Substitutions in a helical minibinder against a bacterial ABM domain-containing protein

The starting design was a 63-residue minibinder, two helices joined by a short loop, and it could not be placed on its target with any confidence. That target was a bacterial ABM domain-containing protein, possibly represented here by a single domain. All structures and outcomes here were computed, and none was measured.

Target sequence: MFVDLSFFELEEGMQPEFEQAFRVLIAAAREAEGCVSSELVRLDEAQRYVWVERWVSREAHNAFNERLFGELLPRLPDFERYARRLVERDGEGYVVI

Starting binder sequence: SDKLTPEEAQEKLKKGREAVEIILQRAEKMVERGFSPESVAGFLRFMAFHYKKFKRSIAQQAQ

Every substitution was in the binder. Each variant was built on and compared with the baseline, the best design up to that point.

1. With Ala19→Thr/Gly42→Pro/His50→Val in place, the target was predicted to be engaged less well than by the starting design. Neither design had a reliable pose, so contacts could not explain the difference. Position 19 lay in the first helix and the others in the second, which a proline may have distorted, although that substitution was not tested alone. The starting design remained the baseline.

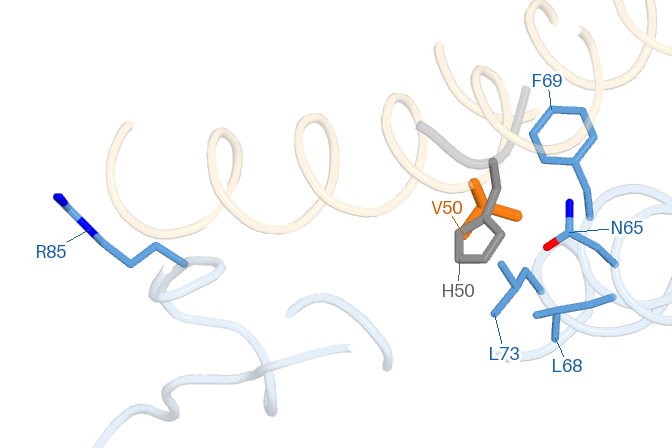
His50→Val, with the old side chain in gray, the new one in orange, and target residues including Leu68, Phe69 and Leu73 in blue. The close-ups each come from a single predicted structure, whose polar contacts are dashed; a bond that most other predictions lack is treated as absent in the text.

2. Asp2→Lys/Glu7→Ala/Lys15→Val rendered the binder more potent in the prediction, and this variant became the baseline. A defined pose emerged, with Val15 of the first helix resting against target Gly70. Lys2 in the N-terminal loop and Ala7 in the first helix made no consistent contact. A helical glycine leaves its backbone exposed, which may suit a compact nonpolar partner such as valine, but the gain belonged to the substitutions as a set.

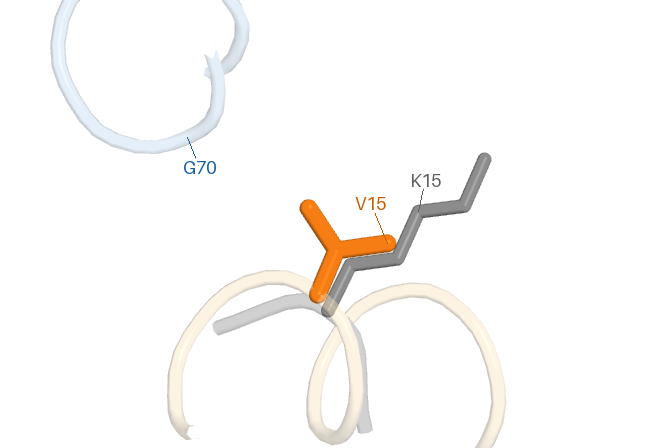
Lys15→Val beside target Gly70.

3. Once Tyr51→Ile/Lys53→Arg went in, the baseline was by far the better predicted binder, and it was kept. In the second helix, Tyr51 had lain against target Phe69 and Lys53 had formed a salt bridge with target Asp4; the variant had no dependable pose. Since arginine preserves the positive charge, losing the aromatic ring seemed the likelier cause, though the different shape of arginine could also have mattered.

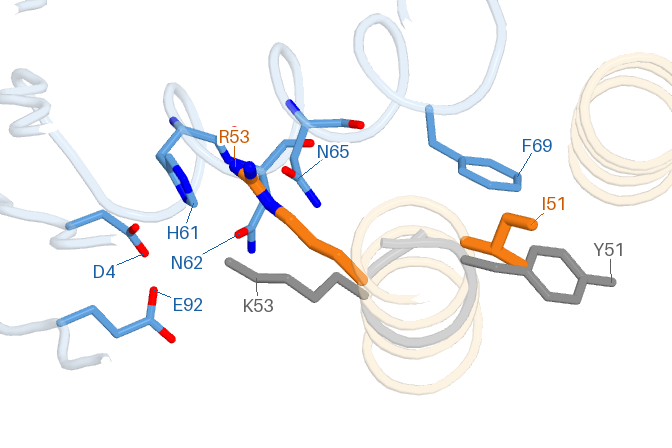
Tyr51→Ile/Lys53→Arg laid onto the baseline pose, with target residues including Asp4 and Phe69.

4. Tyr51→Glu/Phe54→Asp appeared severely detrimental to predicted binding and was discarded. Both second-helix rings had touched target Phe69, with Phe54 also lying against target Glu66, and the variant could no longer be placed reliably. Carboxylates are costly to bury against a phenyl ring, and Asp54 may also have been repelled by the target glutamate.

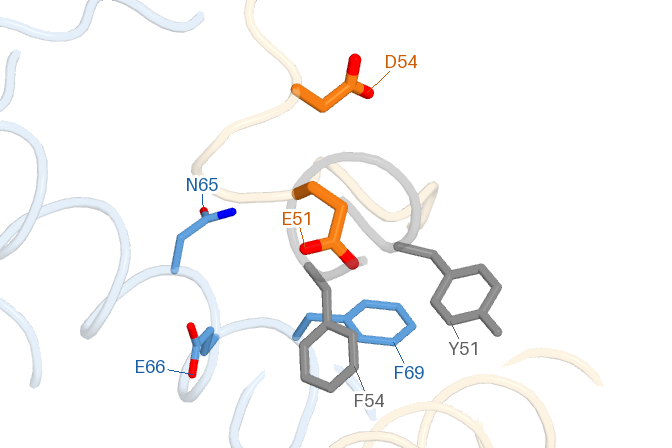
Tyr51→Glu/Phe54→Asp superimposed on the baseline pose, with target Asn65, Glu66 and Phe69.

5. With Phe35→His/Tyr51→Ile in place, modelled engagement was far poorer, and the baseline stood. Phe35, in the connecting loop, had leaned on target Glu80 and Arg81, while Tyr51 had met target Phe69. The pose became uncertain. Every variant lacking Tyr51 had now fared badly, which suggested that its ring mattered, though another substitution had always accompanied its loss.

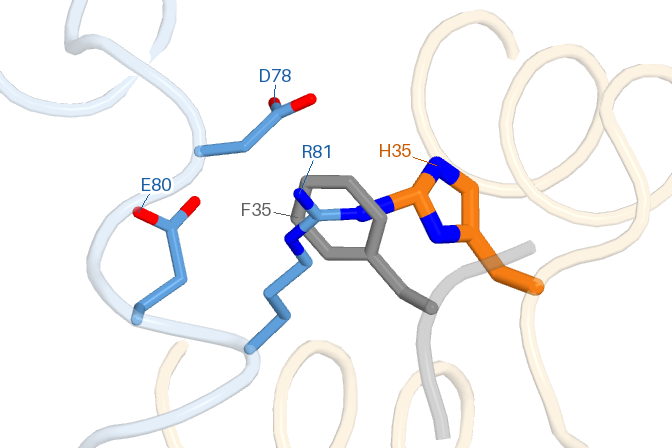
Phe35→His near target Asp78, Glu80 and Arg81.

6. Phe54→His rendered the binder much less potent in the prediction and was not retained. This substitution alone was enough to unsettle the pose in which Phe54 had contacted target Glu66 and Phe69. Histidine keeps a flat ring but is smaller and more polar, so the site probably depended on the broad nonpolar face of phenylalanine.

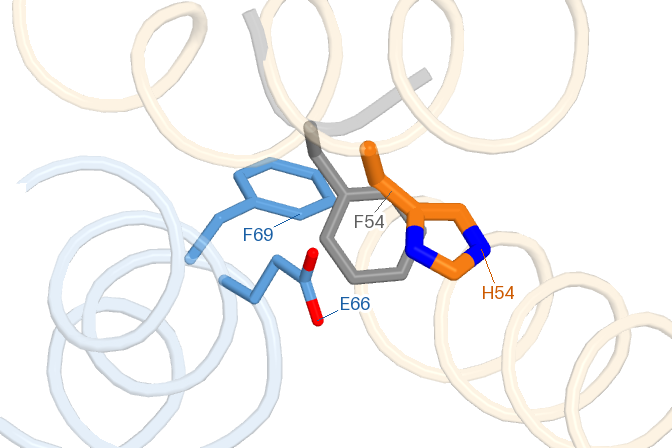
Phe54→His overlaid on the baseline pose, with target Glu66 and Phe69.

7. After Ala19→Tyr/Phe49→Glu/Ile58→Asn, the baseline remained the better predicted binder by a wide margin. Ala19 had sat against target Phe69 and Gly70. On the second helix, Phe49 had covered target Arg85 and Val87, while Ile58 only grazed target Glu66. The variant found no clear placement. Crowding at position 19 or lost nonpolar surface at 49 could each have been responsible, and any attraction between Glu49 and target Arg85 evidently did not compensate.

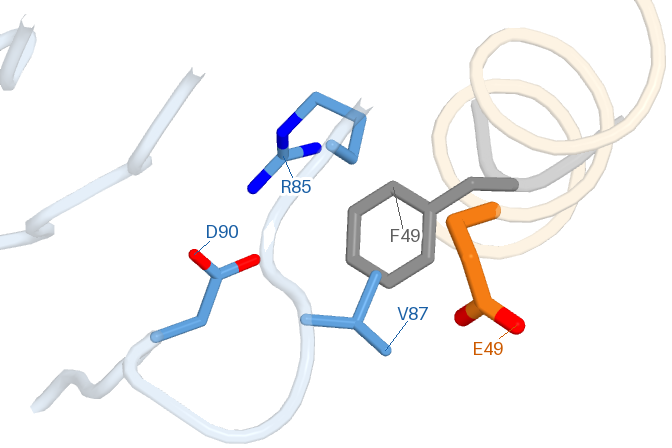
Phe49→Glu laid onto the baseline pose, with target Arg85, Val87 and Asp90.

8. Ile22→Asn appeared highly detrimental to computed binding and was dropped. Ile22, in the first helix, had packed against target Pro74, and with asparagine there the pose was no longer well defined. A proline ring offers hydrocarbon surface and no hydrogen-bond donor, so it was probably a poor partner for a polar amide.

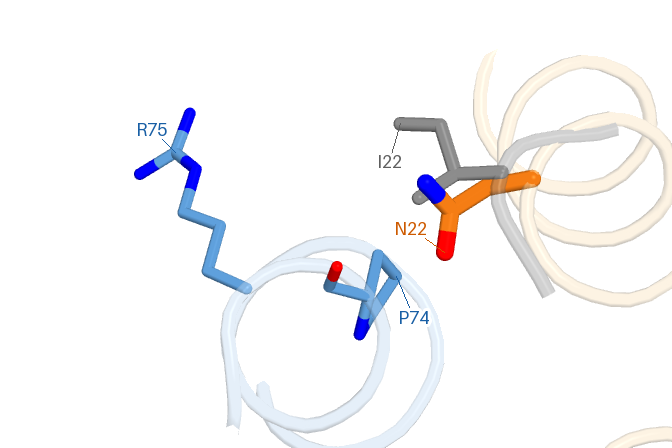
Ile22→Asn beside target Pro74 and Arg75.

9. With Ala19→Val/Met47→Phe/Phe49→Trp in place, predicted engagement fell far below that of the baseline, which was retained. Ala19 had adjoined target Phe69 and Gly70, Met47 in the second helix had touched target Leu73, and Phe49 had rested on target Arg85 and Val87. No trustworthy pose remained. All the replacements were hydrophobic but bulkier, suggesting overpacking without showing where it arose.

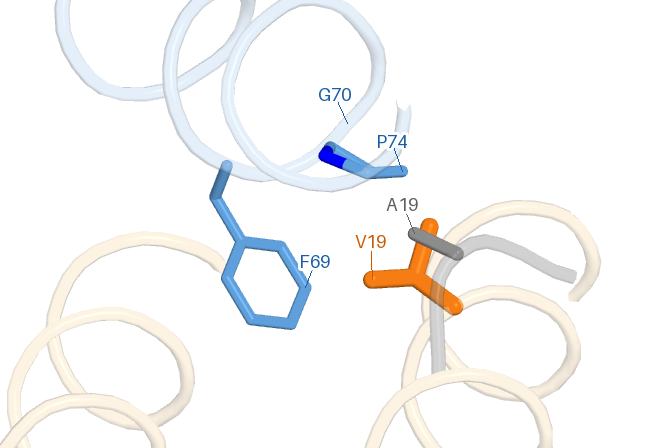
Ala19→Val with target Phe69, Gly70 and Pro74.

10. Ala19→Phe/Phe46→Tyr left the binder with far lower expected potency, and the baseline was unchanged. Phe46, in the second helix, had nestled among target Phe8, Leu73 and Phe79, but the variant could not be positioned with confidence. A hydroxyl may have lacked a partner in that nonpolar patch. Equally, a phenyl ring may not have fitted where Ala19 approached target Phe69 and Gly70.

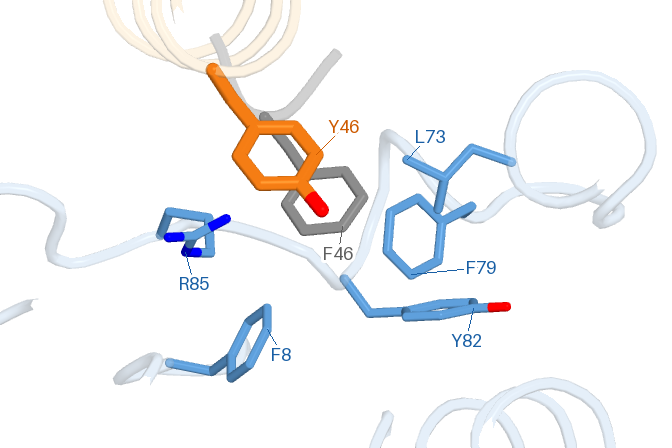
Phe46→Tyr among target residues including Phe8, Leu73 and Phe79.

11. Once His50→Tyr went in, the baseline was far outperformed as a predicted binder, and this variant replaced it. His50 had contacted target Phe69 and Leu73. Tyr50 kept those neighbours and also reached target Leu68, while binder Met47 gained contact with target Phe79. The longer side chain, with its more hydrophobic ring, probably filled the site more completely and seated the second helix better. Here the gain could be assigned to a single substitution.

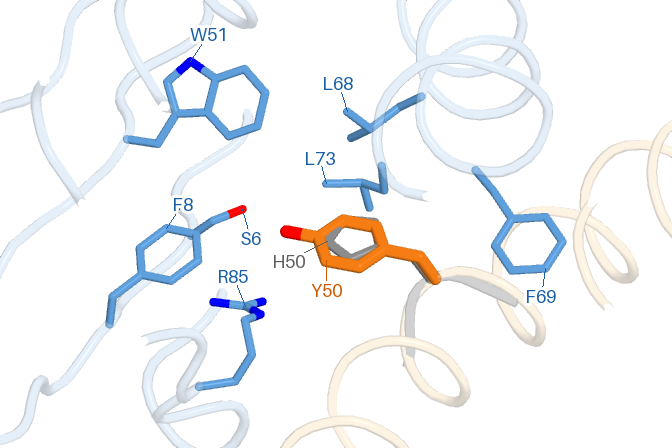
His50→Tyr with target residues including Leu68, Phe69 and Leu73.

12. Phe43→Asn appeared strongly detrimental to modelled binding, so the Tyr50 baseline stayed. Phe43, in the second helix, had lain against target Glu80, and its replacement left the pose in doubt. A charged neighbour does not necessarily call for a polar partner: the ring probably covered the methylene groups of the glutamate, and may also have supported the binder's own fold.

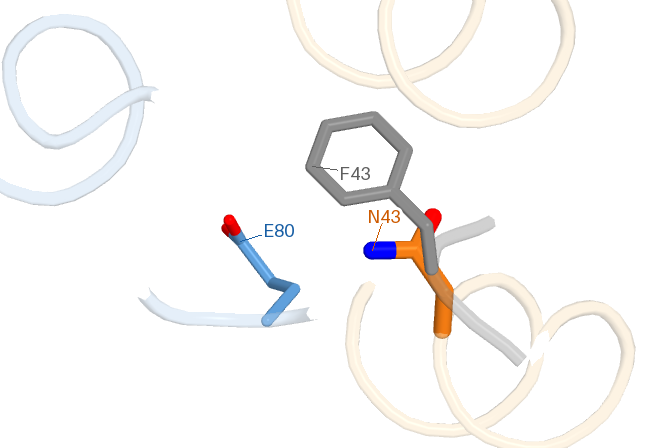
Phe43→Asn beside target Glu80.

13. With Tyr50→Leu in place, the target was predicted to be engaged far less well, and tyrosine was kept. Its packing against target Leu68, Phe69 and Leu73 gave way to an unresolved pose. Hydrophobicity alone thus seemed insufficient. Since both leucine and histidine fell well short of tyrosine, the site appeared to favor a large aromatic side chain with enough reach.

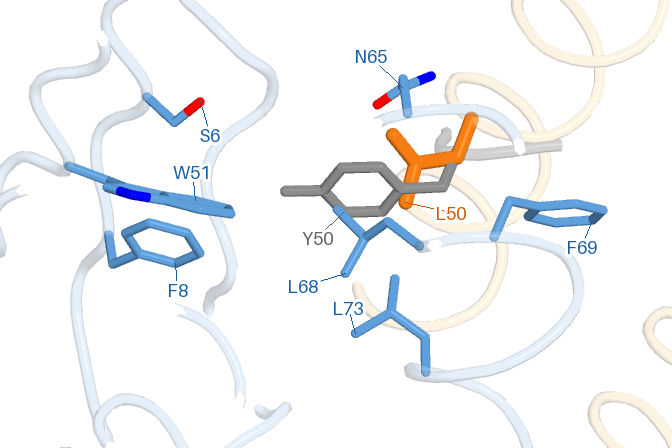
Tyr50→Leu among target residues including Phe8, Leu68, Phe69 and Leu73.

14. Ile23→Val/Phe35→Val rendered the binder less potent in the prediction and was set aside, although the pose survived. Ile23, in the first helix, had touched target Phe69 and Pro74, and Phe35 had met target Arg81. Neither valine held a lasting contact, presumably because both were too short. Binder Met47 picked up target Phe69 and Pro74, and binder Lys53 gained a salt bridge to target Asp90, but these did not make up the difference.

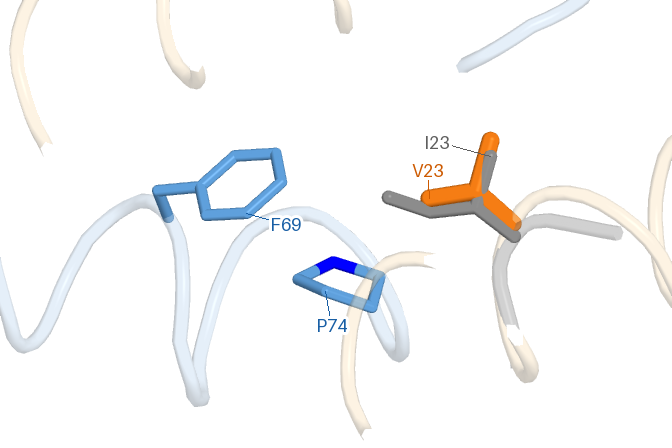
Ile23→Val near target Phe69 and Pro74.

15. After Lys12→Met/Phe35→Leu/Met47→Phe, the baseline was still much the better predicted binder. In the first helix, Met12 offered only packing where Lys12 had formed a salt bridge with target Glu66. Leu35 merely brushed target Glu80, whereas Phe35 had rested on target Arg81. Phe47 kept the methionine's contacts with target Leu73 and Phe79, but binder Phe46 lost target Ala83. Together these losses may have outweighed new salt bridges from binder Lys53 and Arg56 to target Asp90 and Glu92, respectively.

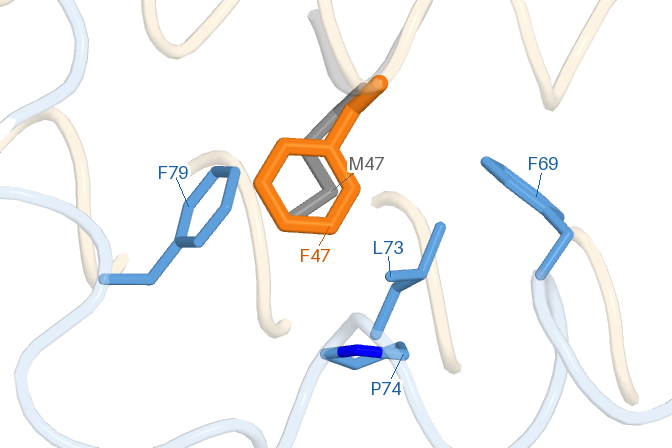
Met47→Phe with target Phe69, Leu73, Pro74 and Phe79.

16. Glu21→Lys appeared essentially inconsequential for predicted binding and was not carried forward. Neither side chain at this first-helix position engaged the target consistently, which probably explained why the charge reversal was tolerated. Binder Lys53 again acquired a salt bridge to target Asp90, with no evident benefit.

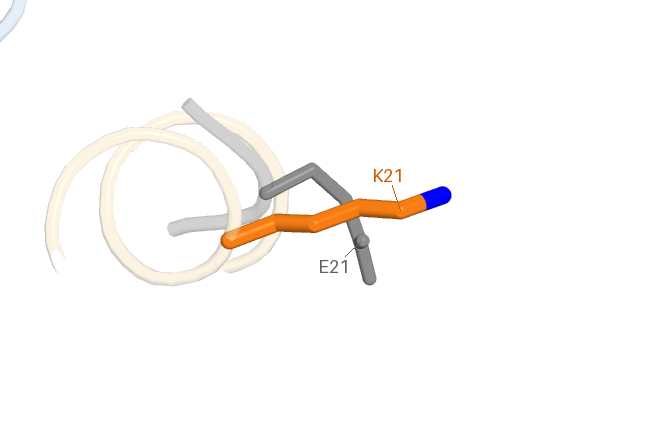
Glu21→Lys, with no target residue near enough to be drawn.

17. With Ser39→Ile/Phe54→Trp in place, computed engagement was far weaker, and the baseline held. Ser39, early in the second helix, had made no regular target contact, whereas Phe54 had lain against target Glu66 and Phe69. The variant lacked a credible pose. Tryptophan may have been too large where histidine had been too small or polar, although an effect of Ile39 could not be excluded.

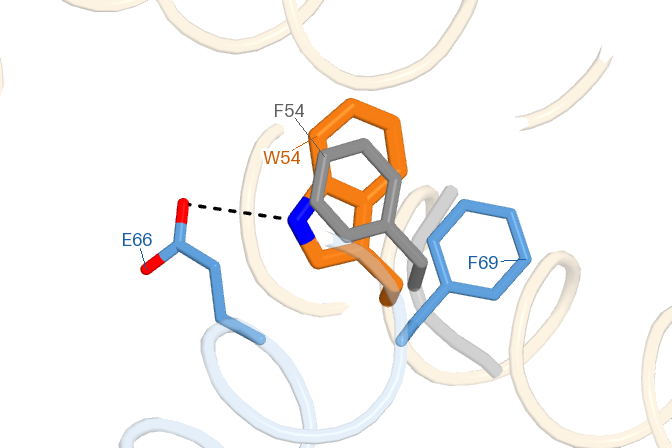
Phe54→Trp beside target Glu66 and Phe69.

18. Arg17→Glu/Ala41→Gly raised the binder's expected potency, and the variant became the baseline. Position 17 in the first helix and position 41 in the second had no persistent target contact before or after, so contacts did not explain the gain. A change in charge balance or in how the helices settled together was possible, but neither substitution was tested separately.

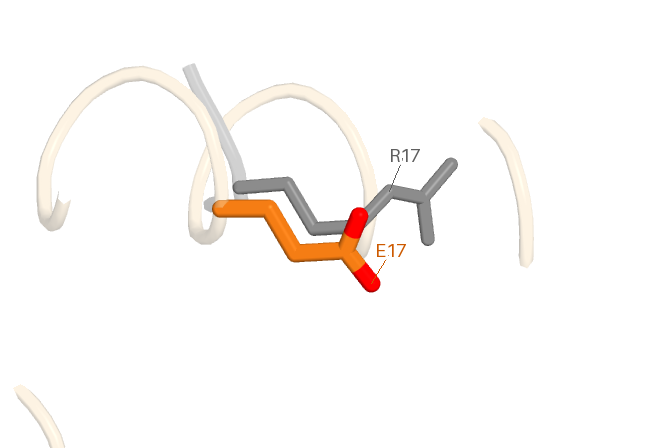
Arg17→Glu, with no target residue close enough to be shown.

The best design overall was variant 18, predicted to bind far better than the start. It carried Asp2→Lys/Glu7→Ala/Lys15→Val, His50→Tyr and Arg17→Glu/Ala41→Gly.

Final binder sequence: SKKLTPAEAQEKLKVGEEAVEIILQRAEKMVERGFSPESVGGFLRFMAFYYKKFKRSIAQQAQ

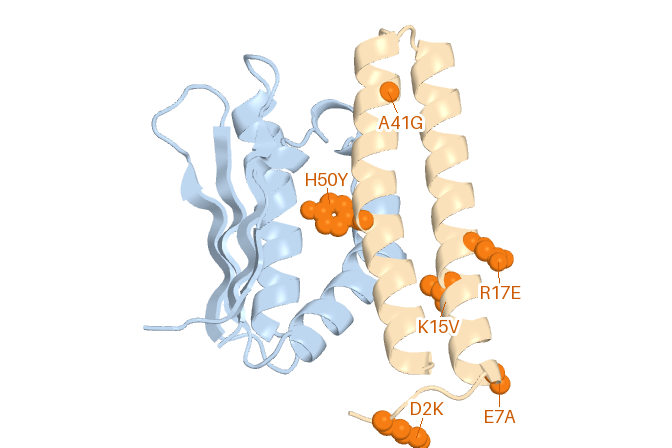
The whole final complex, with the target in pale blue, the binder in pale orange and the side chains that differ from the start as orange spheres.

The predictions favored a binder that covered the nonpolar surface around target Phe69, Leu73, Pro74 and Phe79 with both helices. On the second helix, the clearest preferences were for a large aromatic, tyrosine, at position 50 and for phenylalanine at 43 and 54. Binder Phe46, Met47, Phe49 and Tyr51 completed that face, though they were only ever altered alongside other residues. On the first helix, position 22 favored a hydrophobic side chain against target Pro74. Combined substitutions also pointed to valine at 15, a small residue at 19, the full length of isoleucine at 23 and phenylalanine at loop position 35.

Polar contacts bordered this surface in the final model. Binder Lys12, Arg26 and Lys53 formed salt bridges with target Glu66, Glu80 and Asp4, respectively. Arg26 also hydrogen-bonded to the backbone of target Pro74 and Leu76, as did binder Ser57 and Gln61 to target residue Glu66, though none of these contributions was isolated.

The predictions disfavored polar or charged replacements on the packing face, shortened side chains that no longer reached the target, and variants that added bulk at binder positions 19, 47 or 54. Extra peripheral salt bridges did not rescue variants that had lost packing. What they favored was a closely fitted, largely aromatic face, with basic side chains meeting the target's acidic residues around it.